# Worked Problems in Binder Design: A Nanobody Against a RelE/ParE Family Toxin

The target is a type II toxin-antitoxin system RelE/ParE family toxin from Polaribacter; the sequence shown may be one domain of it.

Target sequence: MVTSISIVWSDKAKADLRYIHDRILDRTKSRNNAKNVKLDILHASKNIEFVEQYQVDEFLGKPFRRIIVRHFKLIYFVESKSSIIILEVFDSYRNPIEIRR

Starting nanobody, numbered sequentially along the chain: QVQLQESGGGLVQAGGSLRLSCAASEHDGSILFLGWFRQAPGKEREFVAAIHLREPKTYYADSVKGRFTISRDNAKRTQYLQMSSLKPEDTAVYYCAAILRRKHANKYVVLFYWGQGTQVTVSS

Predicted starting complex, target first:
Amino acid sequence: MVTSISIVWSDKAKADLRYIHDRILDRTKSRNNAKNVKLDILHASKNIEFVEQYQVDEFLGKPFRRIIVRHFKLIYFVESKSSIIILEVFDSYRNPIEIRR
Amino acid sequence: QVQLQESGGGLVQAGGSLRLSCAASEHDGSILFLGWFRQAPGKEREFVAAIHLREPKTYYADSVKGRFTISRDNAKRTQYLQMSSLKPEDTAVYYCAAILRRKHANKYVVLFYWGQGTQVTVSS
Repeated sequence: MVTSISIVWSDKAKADLRYIHDRILDRTKSRNNAKNVKLDILHASKNIEFVEQYQVDEFLGKPFRRIIVRHFKLIYFVESKSSIIILEVFDSYRNPIEIRR
Repeated sequence: QVQLQESGGGLVQAGGSLRLSCAASEHDGSILFLGWFRQAPGKEREFVAAIHLREPKTYYADSVKGRFTISRDNAKRTQYLQMSSLKPEDTAVYYCAAILRRKHANKYVVLFYWGQGTQVTVSS
């Protein structure tokens, strides 16, 4: 039996996604572009079928892993074999200082 | 709102040892992760050591394996980083970190906390 994994977004990651959406809208003046970027990030998180599906983050180490979507990085924490927590989402063209503050 | 307070940093000669402590304030959540990170001048903050409380398992950066040991005293809400065979390249501000899961209004909230940092300077 295939068991779905639990995917929880932290308050920080939710705020990050909103910030990314708003920034893209402000820079491009395109509601469609901002929406599509947000949706791509959300869809990538839902496509996780195994908790160790993506690479370990090279700066944070285990148990942190990363997903690259366009030029954005999603950092997730592997809580168990059936549960992950999305901790932060940020623009990889900018430094990841928010998770290390 | 959890506060993390590091202590135990200082100046030490190469080859020496230090023990860092990180005390957490009282909280009503479940701790998922306890860790240490460090940041040298002009560099990104980097992982040092951690305890994953759900596996459970400890993790170490390759650069500190065999030299550093992370441990925990649950009764005191304190974690420790024992550092041995210190090298000048270990010089950095060391930060403790924690991930907590708390129940809030029938939903779980996940929070990442950082301490203020403690300076470790290793002289040659």

Every structure here is a computed model, every verdict on binding is inferred from such models, and nothing has been measured in the laboratory.

## 1. F33L

Problem. The starting design is the first baseline. Its Phe33, in CDR1, packs against the target's Pro63, Phe64 and Phe77. The mutation F33L replaces the aromatic ring with a smaller aliphatic side chain. Does this substitution tend to improve or spoil binding to the target?

Solution. It is predicted to spoil it, so the baseline keeps Phe33. The model does not place Leu33 with confidence, and none of the three old contacts can be relied on. A likely reason is lost bulk: with the rest of the starting design unchanged, leucine offers less surface to these apolar target residues than phenylalanine does.

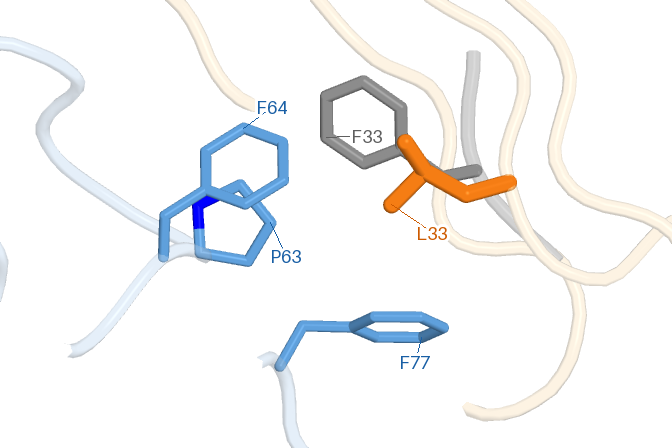
Close-up of F33L, with the old side chain in gray, the new one in orange and the target's Pro63, Phe64 and Phe77 in blue. Only one of the repeated predictions is pictured each time, with dashes for its possible hydrogen bonds; only those that persist from model to model count as bonds in the text.

## 2. E55L

Problem. Glu55 lies in CDR2 and makes no steady contact with the target. The mutation E55L exchanges its negative charge for an apolar side chain. If we introduce E55L, does binding go down?

Solution. No, it is predicted to go up, and Leu55 joins the baseline. The new side chain packs on the target's Ser80. Elsewhere, the binder's Glu44 gains a contact with the target's Phe59, while Ile99 loses one with Leu87. Perhaps an apolar side chain is simply easier to settle here than a charge without a partner.

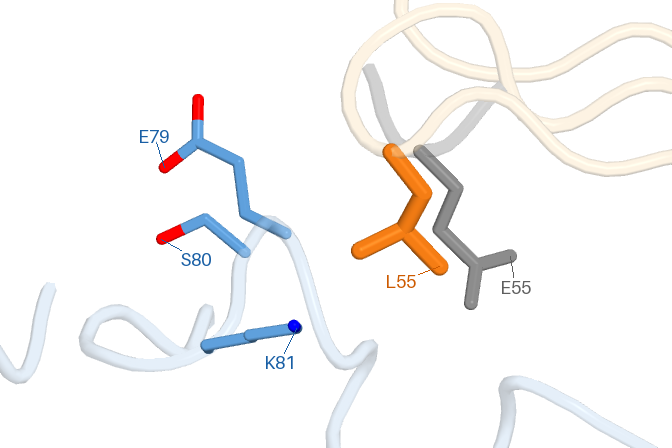
Close-up of E55L beside the target's Glu79, Ser80 and Lys81.

## 3. L111N

Problem. Leu111 is in CDR3, and in the baseline it has no steady target contact. The mutation L111N puts a polar, uncharged amide in its place. In which direction does L111N push binding?

Solution. Upward, and by a large margin, according to the prediction. Asn111 becomes part of the baseline. It packs on the target's Asp11, where a polar side chain probably sits more comfortably than leucine beside the acid. The binder's Ile99 also regains Leu87, whereas Leu55 loses its packing on Ser80 and Phe112 its packing on the target's Ile99.

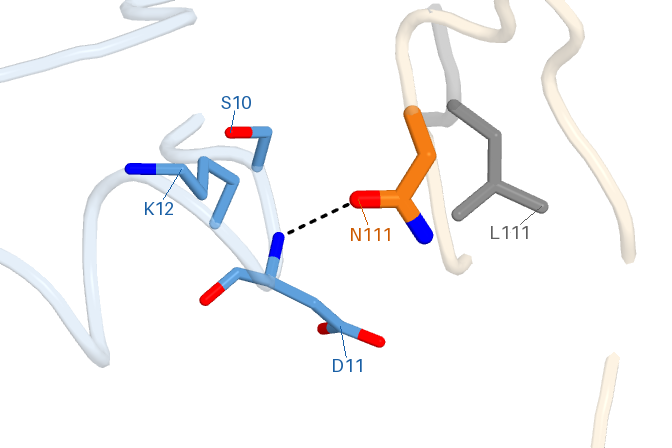
Close-up of L111N with the target's Ser10, Asp11 and Lys12.

## 4. L32A

Problem. Leu32, in CDR1, packs on the target's Phe77. The mutation L32A trims the side chain to a single methyl group. Claim: the L32A mutant is a better binder than the baseline. Agree or disagree?

Solution. Disagree; it is predicted to bind worse, and Leu32 stays. Ala32 still packs on Phe77, so the contact survives in name. The probable cost is size, since alanine has much less apolar surface to lay against the target's ring.

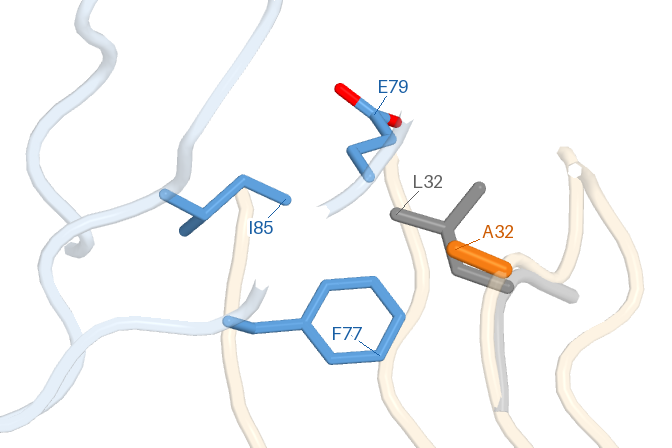
Close-up of L32A near the target's Phe77, Glu79 and Ile85.

## 5. R101L

Problem. Arg101, in CDR3, forms a salt bridge with the target's Glu79. The mutation R101L keeps a fairly large side chain but removes the positive charge. Compare the R101L mutant with the baseline: which binds the target more tightly?

Solution. The baseline does, by prediction, and it retains Arg101. Leu101 makes no steady contact with the target. The binder's Phe112 gains packing on the target's Ile99, but that evidently does not make up the difference. The likely loss is the charge pairing with Glu79, which leucine cannot supply.

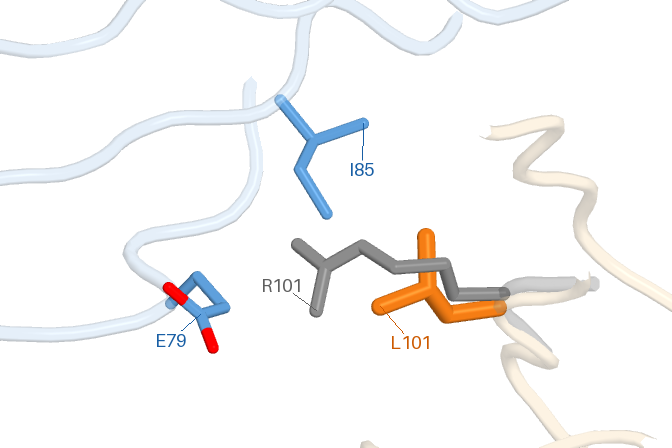
Close-up of R101L with the target's Glu79 and Ile85.

## 6. L55K and R101S

Problem. Two mutations arrive together. L55K, in CDR2, replaces a leucine that now only grazes the target's Glu79. R101S, in CDR3, replaces the arginine that is salt-bridged to that same Glu79. Does the pair tend to improve or spoil binding?

Solution. The prediction is that it spoils it, and neither mutation is kept. Lys55 makes only a slight contact with the target's Glu52, and Ser101 has no steady contact at all. The lost salt bridge is a plausible cause, as serine carries no charge, but the pair does not reveal how much each mutation contributes.

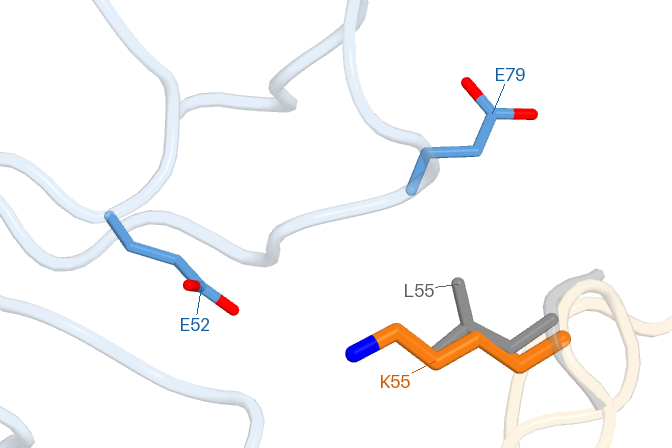
Close-up of L55K with the target's Glu52 and Glu79.

## 7. L32S and I99V

Problem. This mutant changes two apolar positions. Leu32, in CDR1, packs on the target's Phe77; Ile99, in CDR3, packs on Phe64, Phe77 and Leu87. L32S brings in a small polar side chain, and I99V a slightly shorter apolar one. If we introduce both, does binding go down?

Solution. Yes, it is predicted to drop, and the baseline is unchanged. Ser32 still touches Phe77, but Val99 keeps only Phe77 of its three partners. Leu55 recovers its packing on Ser80. Reduced apolar bulk at both positions probably hurts, though the two effects cannot be separated.

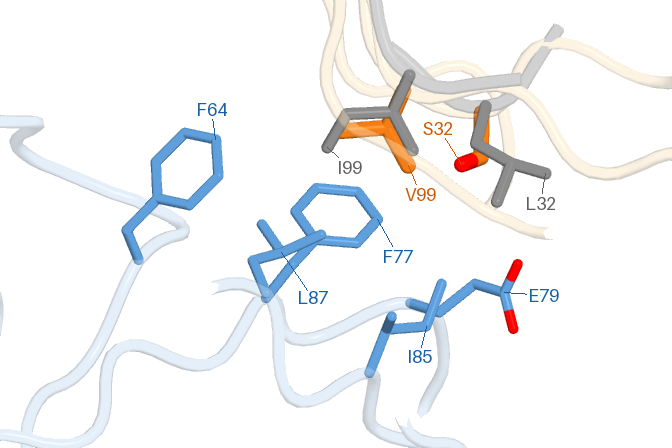
Close-up of I99V and L32S with the target's Phe64, Phe77, Glu79, Ile85 and Leu87.

## 8. R54W and V109A

Problem. Arg54, in CDR2, packs on the target's Glu79 and forms a salt bridge with it. Val109, in CDR3, lightly brushes Asp11. R54W installs a large aromatic side chain, and V109A a smaller apolar one. In which direction does the pair push binding?

Solution. Downward, the models predict, so both original residues remain. Trp54 packs on Ser80 instead of Glu79, while Ala109 makes the same faint contact with Asp11 as before. Losing a positive charge opposite Glu79 is the likelier problem, but neither mutation is tested alone.

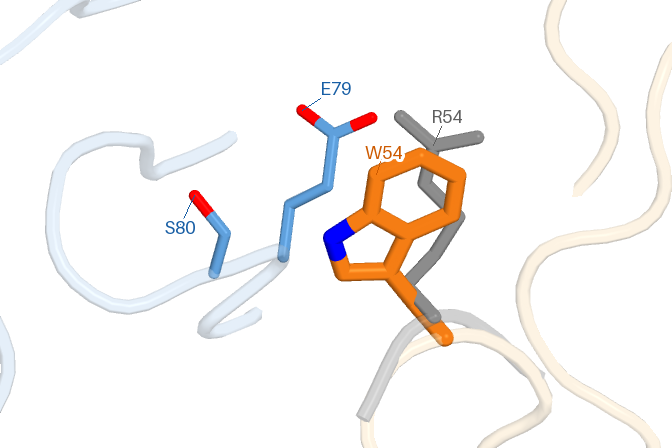
Close-up of R54W with the target's Glu79 and Ser80.

## 9. F33M and N111D

Problem. Phe33 packs on the target's Pro63, Phe64 and Phe77, and Asn111 packs on Asp11. F33M swaps the ring for a flexible apolar chain; N111D swaps the neutral amide for a negatively charged acid. Claim: this double mutant is a better binder than the baseline. Agree or disagree?

Solution. Disagree; it is predicted to bind far worse, and the baseline stands. Met33 keeps Pro63 and Phe77 but loses Phe64. Asp111 sits close to the target's Asp11, and repulsion between the two negative charges is a reasonable suspect. Contacts also shift nearby: Phe37 moves from Leu60 to Phe64 and Ile99 of the target, and the binder's Ile99 loses Phe64. The share due to each mutation remains unknown.

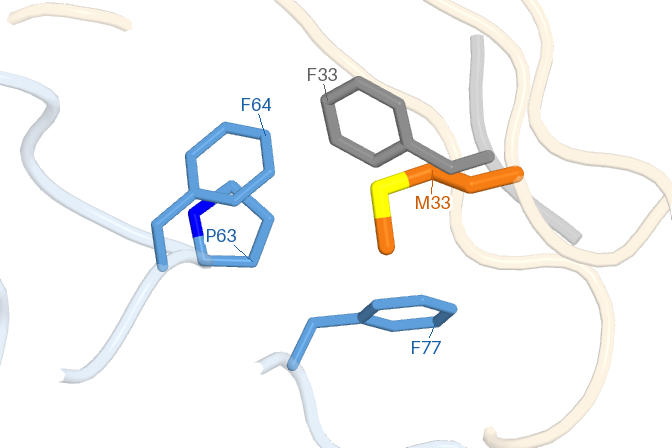
Close-up of F33M with the target's Pro63, Phe64 and Phe77.

## 10. I99L and F112Y

Problem. Both residues are in CDR3. Ile99 packs on the target's Phe64, Phe77 and Leu87, and Phe112 on Phe64 and Leu87. I99L changes only the branching of an apolar side chain, while F112Y adds a hydroxyl to the ring. Compare this mutant with the baseline: which binds the target more tightly?

Solution. The baseline, by a wide predicted margin, so both mutations are dropped. Leu99 loses Phe64. Tyr112 gives up Phe64 and Leu87, packing instead on the target's Glu98 and Ile99 and hydrogen-bonding to Glu88. The added polarity may draw the ring away from its apolar partners, but the pair leaves the blame shared.

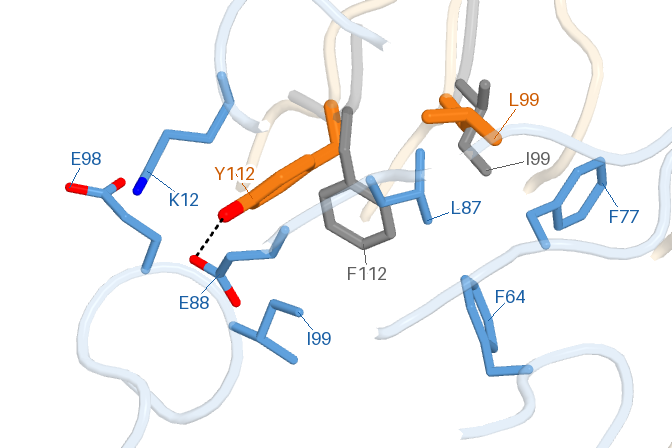
Close-up of F112Y and I99L with the target's Lys12, Phe64, Phe77, Leu87, Glu88, Glu98 and Ile99.

## 11. Y59E

Problem. Tyr59, in CDR2, packs on the target's Lys62 and Pro63. The mutation Y59E trades an aromatic ring for a negative charge, next to a target lysine. Does it tend to improve or spoil binding?

Solution. It is predicted to spoil it, and Tyr59 stays in the baseline. Glu59 still packs on Lys62 but no longer on Pro63, and no salt bridge appears in the model. The binder's Phe112 gains the target's Ile99. Opposite charge looks attractive on paper, yet it probably does not repay the loss of the aromatic surface.

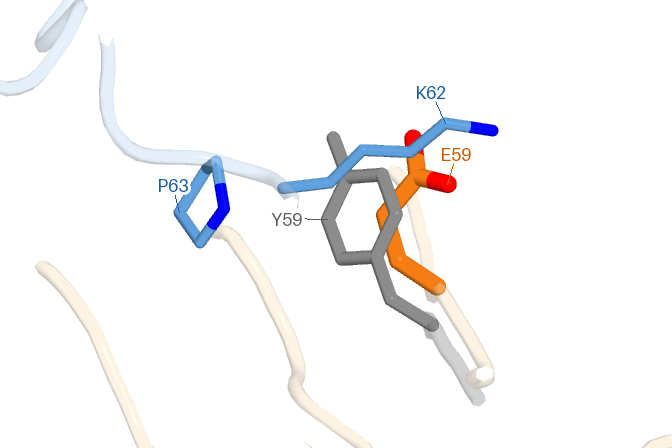
Close-up of Y59E with the target's Lys62 and Pro63.

## 12. R101K

Problem. Arg101, in CDR3, is salt-bridged to the target's Glu79. The mutation R101K changes the shape of the side chain but preserves its positive charge. If we introduce R101K, does binding go down?

Solution. No, it is predicted to hold about steady. Without a gain, the baseline keeps Arg101. Lys101 retains the salt bridge and also packs on Glu79, while Phe112 gains the target's Ile99. The conserved charge is the likely reason so little changes, in contrast to the R101L mutant.

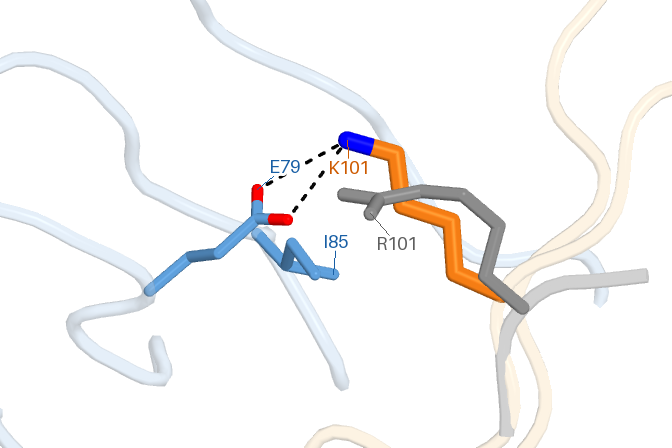
Close-up of R101K with the target's Glu79 and Ile85.

## 13. F33Y and I99R

Problem. Phe33 packs on the target's Pro63, Phe64 and Phe77; Ile99 packs on Phe64, Phe77 and Leu87. F33Y adds a hydroxyl to the CDR1 ring, and I99R puts a long, charged side chain in CDR3. In which direction does the pair push binding?

Solution. Sharply downward, by prediction, and the baseline is kept. Neither new side chain is placed with confidence, so their contacts cannot be read. A positive charge among Phe64, Phe77 and Leu87 is probably costly, although the effect of F33Y is not isolated.

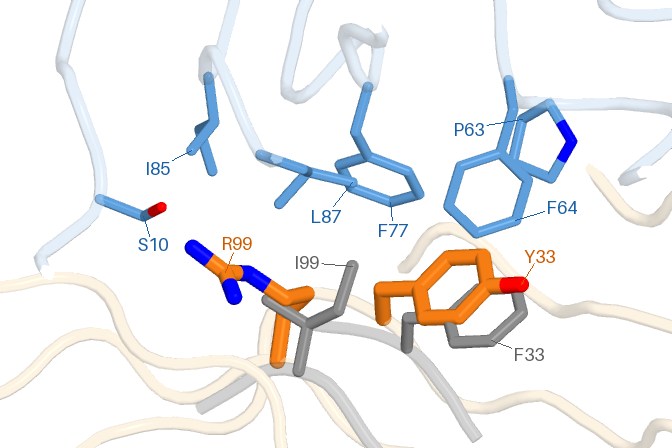
Close-up of F33Y and I99R with the target's Ser10, Pro63, Phe64, Phe77, Ile85 and Leu87.

## 14. F33L and H52V

Problem. F33L returns, now joined by a CDR2 mutation. Phe33 packs on the target's Pro63, Phe64 and Phe77. His52 packs on Pro63, Phe77 and Glu79, and its side chain hydrogen-bonds to the backbone of Val78. H52V replaces it with a compact apolar residue. Claim: this mutant is a better binder than the baseline. Agree or disagree?

Solution. Agree; it is predicted to bind better, and Leu33 and Val52 both enter the baseline. Leu33 packs on Phe77 alone, and Val52 on Phe77 and Glu79. Leu32 shifts from Phe77 to Ile85, Phe37 from Leu60 to Phe64 and Ile99 of the target, and the binder's Ile99 loses Phe64. These contacts do not clearly explain the gain. F33L alone looked worse in the starting design, so its value seems to depend on its surroundings, and H52V has no test of its own.

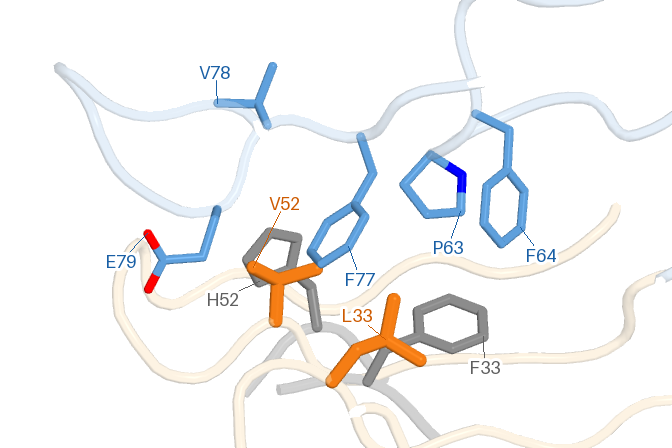
Close-up of H52V and F33L with the target's Pro63, Phe64, Phe77, Val78 and Glu79.

## 15. L33F and Y59R

Problem. L33F restores the original CDR1 ring while Val52 remains; the baseline's Leu33 packs on the target's Phe77. Y59R replaces the CDR2 tyrosine that packs on Lys62 and Pro63 with a positively charged side chain. Compare this mutant with the baseline: which binds the target more tightly?

Solution. The baseline, and the predicted gap is large, so Leu33 and Tyr59 stay. Phe33 recovers Pro63, Phe64 and Phe77, and Arg101 regains its salt bridge with Glu79, yet the prediction still falls. Arg59 packs only on Lys62, where like charges may repel. The contribution of L33F remains unresolved.

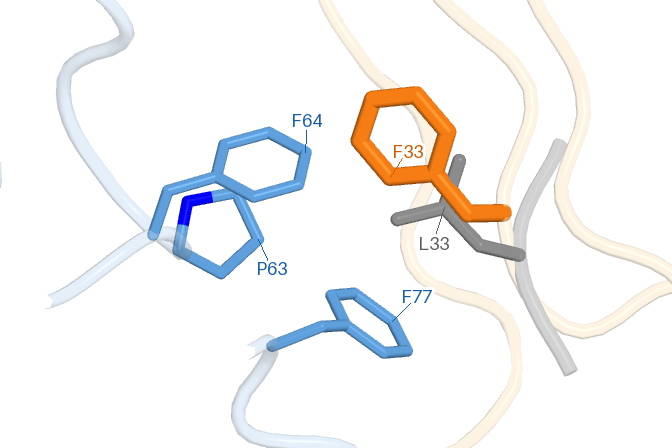
Close-up of L33F with the target's Pro63, Phe64 and Phe77.

## 16. L32V

Problem. Leu32, in CDR1, now packs on the target's Glu79 and Ile85. The mutation L32V shortens it slightly while keeping it apolar. Does it tend to improve or spoil binding?

Solution. Seemingly neither: the prediction is about equal, and the baseline keeps Leu32. Val32 holds Glu79 but loses Ile85, which the binder's Val110 picks up. Arg101 regains its salt bridge with Glu79, while Tyr59 loses Lys62. Valine is still apolar and not much smaller, which may be why the change is tolerated.

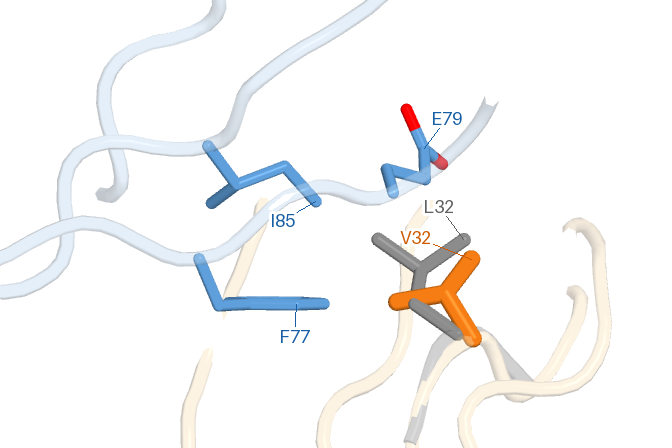
Close-up of L32V with the target's Phe77, Glu79 and Ile85.

## The best design

The best design is the baseline reached with F33L and H52V, which also carries E55L and L111N. It is predicted to bind far better than the starting design.

Final sequence: QVQLQESGGGLVQAGGSLRLSCAASEHDGSILLLGWFRQAPGKEREFVAAIVLRLPKTYYADSVKGRFTISRDNAKRTQYLQMSSLKPEDTAVYYCAAILRRKHANKYVVNFYWGQGTQVTVSS

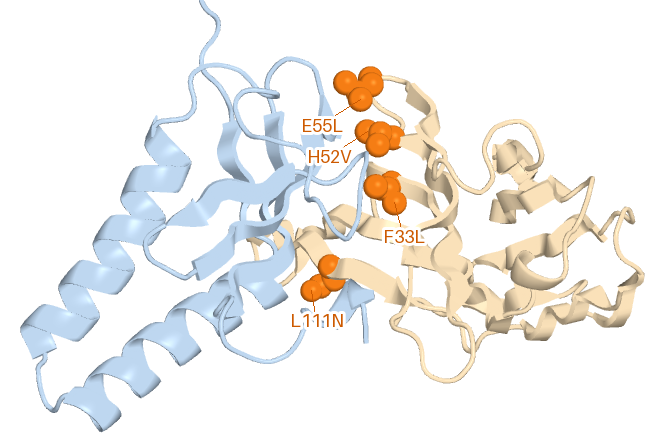
The whole final complex, with the target in pale blue, the binder in pale orange and the side chains that differ from the start as orange spheres.

## What this target wants from a binder

The predictions favor an apolar center facing the target's Phe64, Phe77, Ile85 and Leu87. Position 32 wants leucine or valine; alanine does worse. Position 99 looks best as isoleucine, and position 112 as phenylalanine, though their alternatives were tried only in pairs. Position 33 depends on context: leucine is favored alongside Val52, not in the starting design.

Around that center, charge needs matching. Position 101 favors arginine or lysine near Glu79, even though the final model shows no steady contact there, and Arg54 probably deserves keeping for the same acid. Position 59 favors tyrosine against Lys62 and Pro63 over either charge tried. Position 111 favors asparagine beside Asp11; an acid there is a likely risk. At position 55, leucine is preferred to glutamate. Above all, the predictions advise against burying charge in the apolar center or giving up the positive charge near Glu79.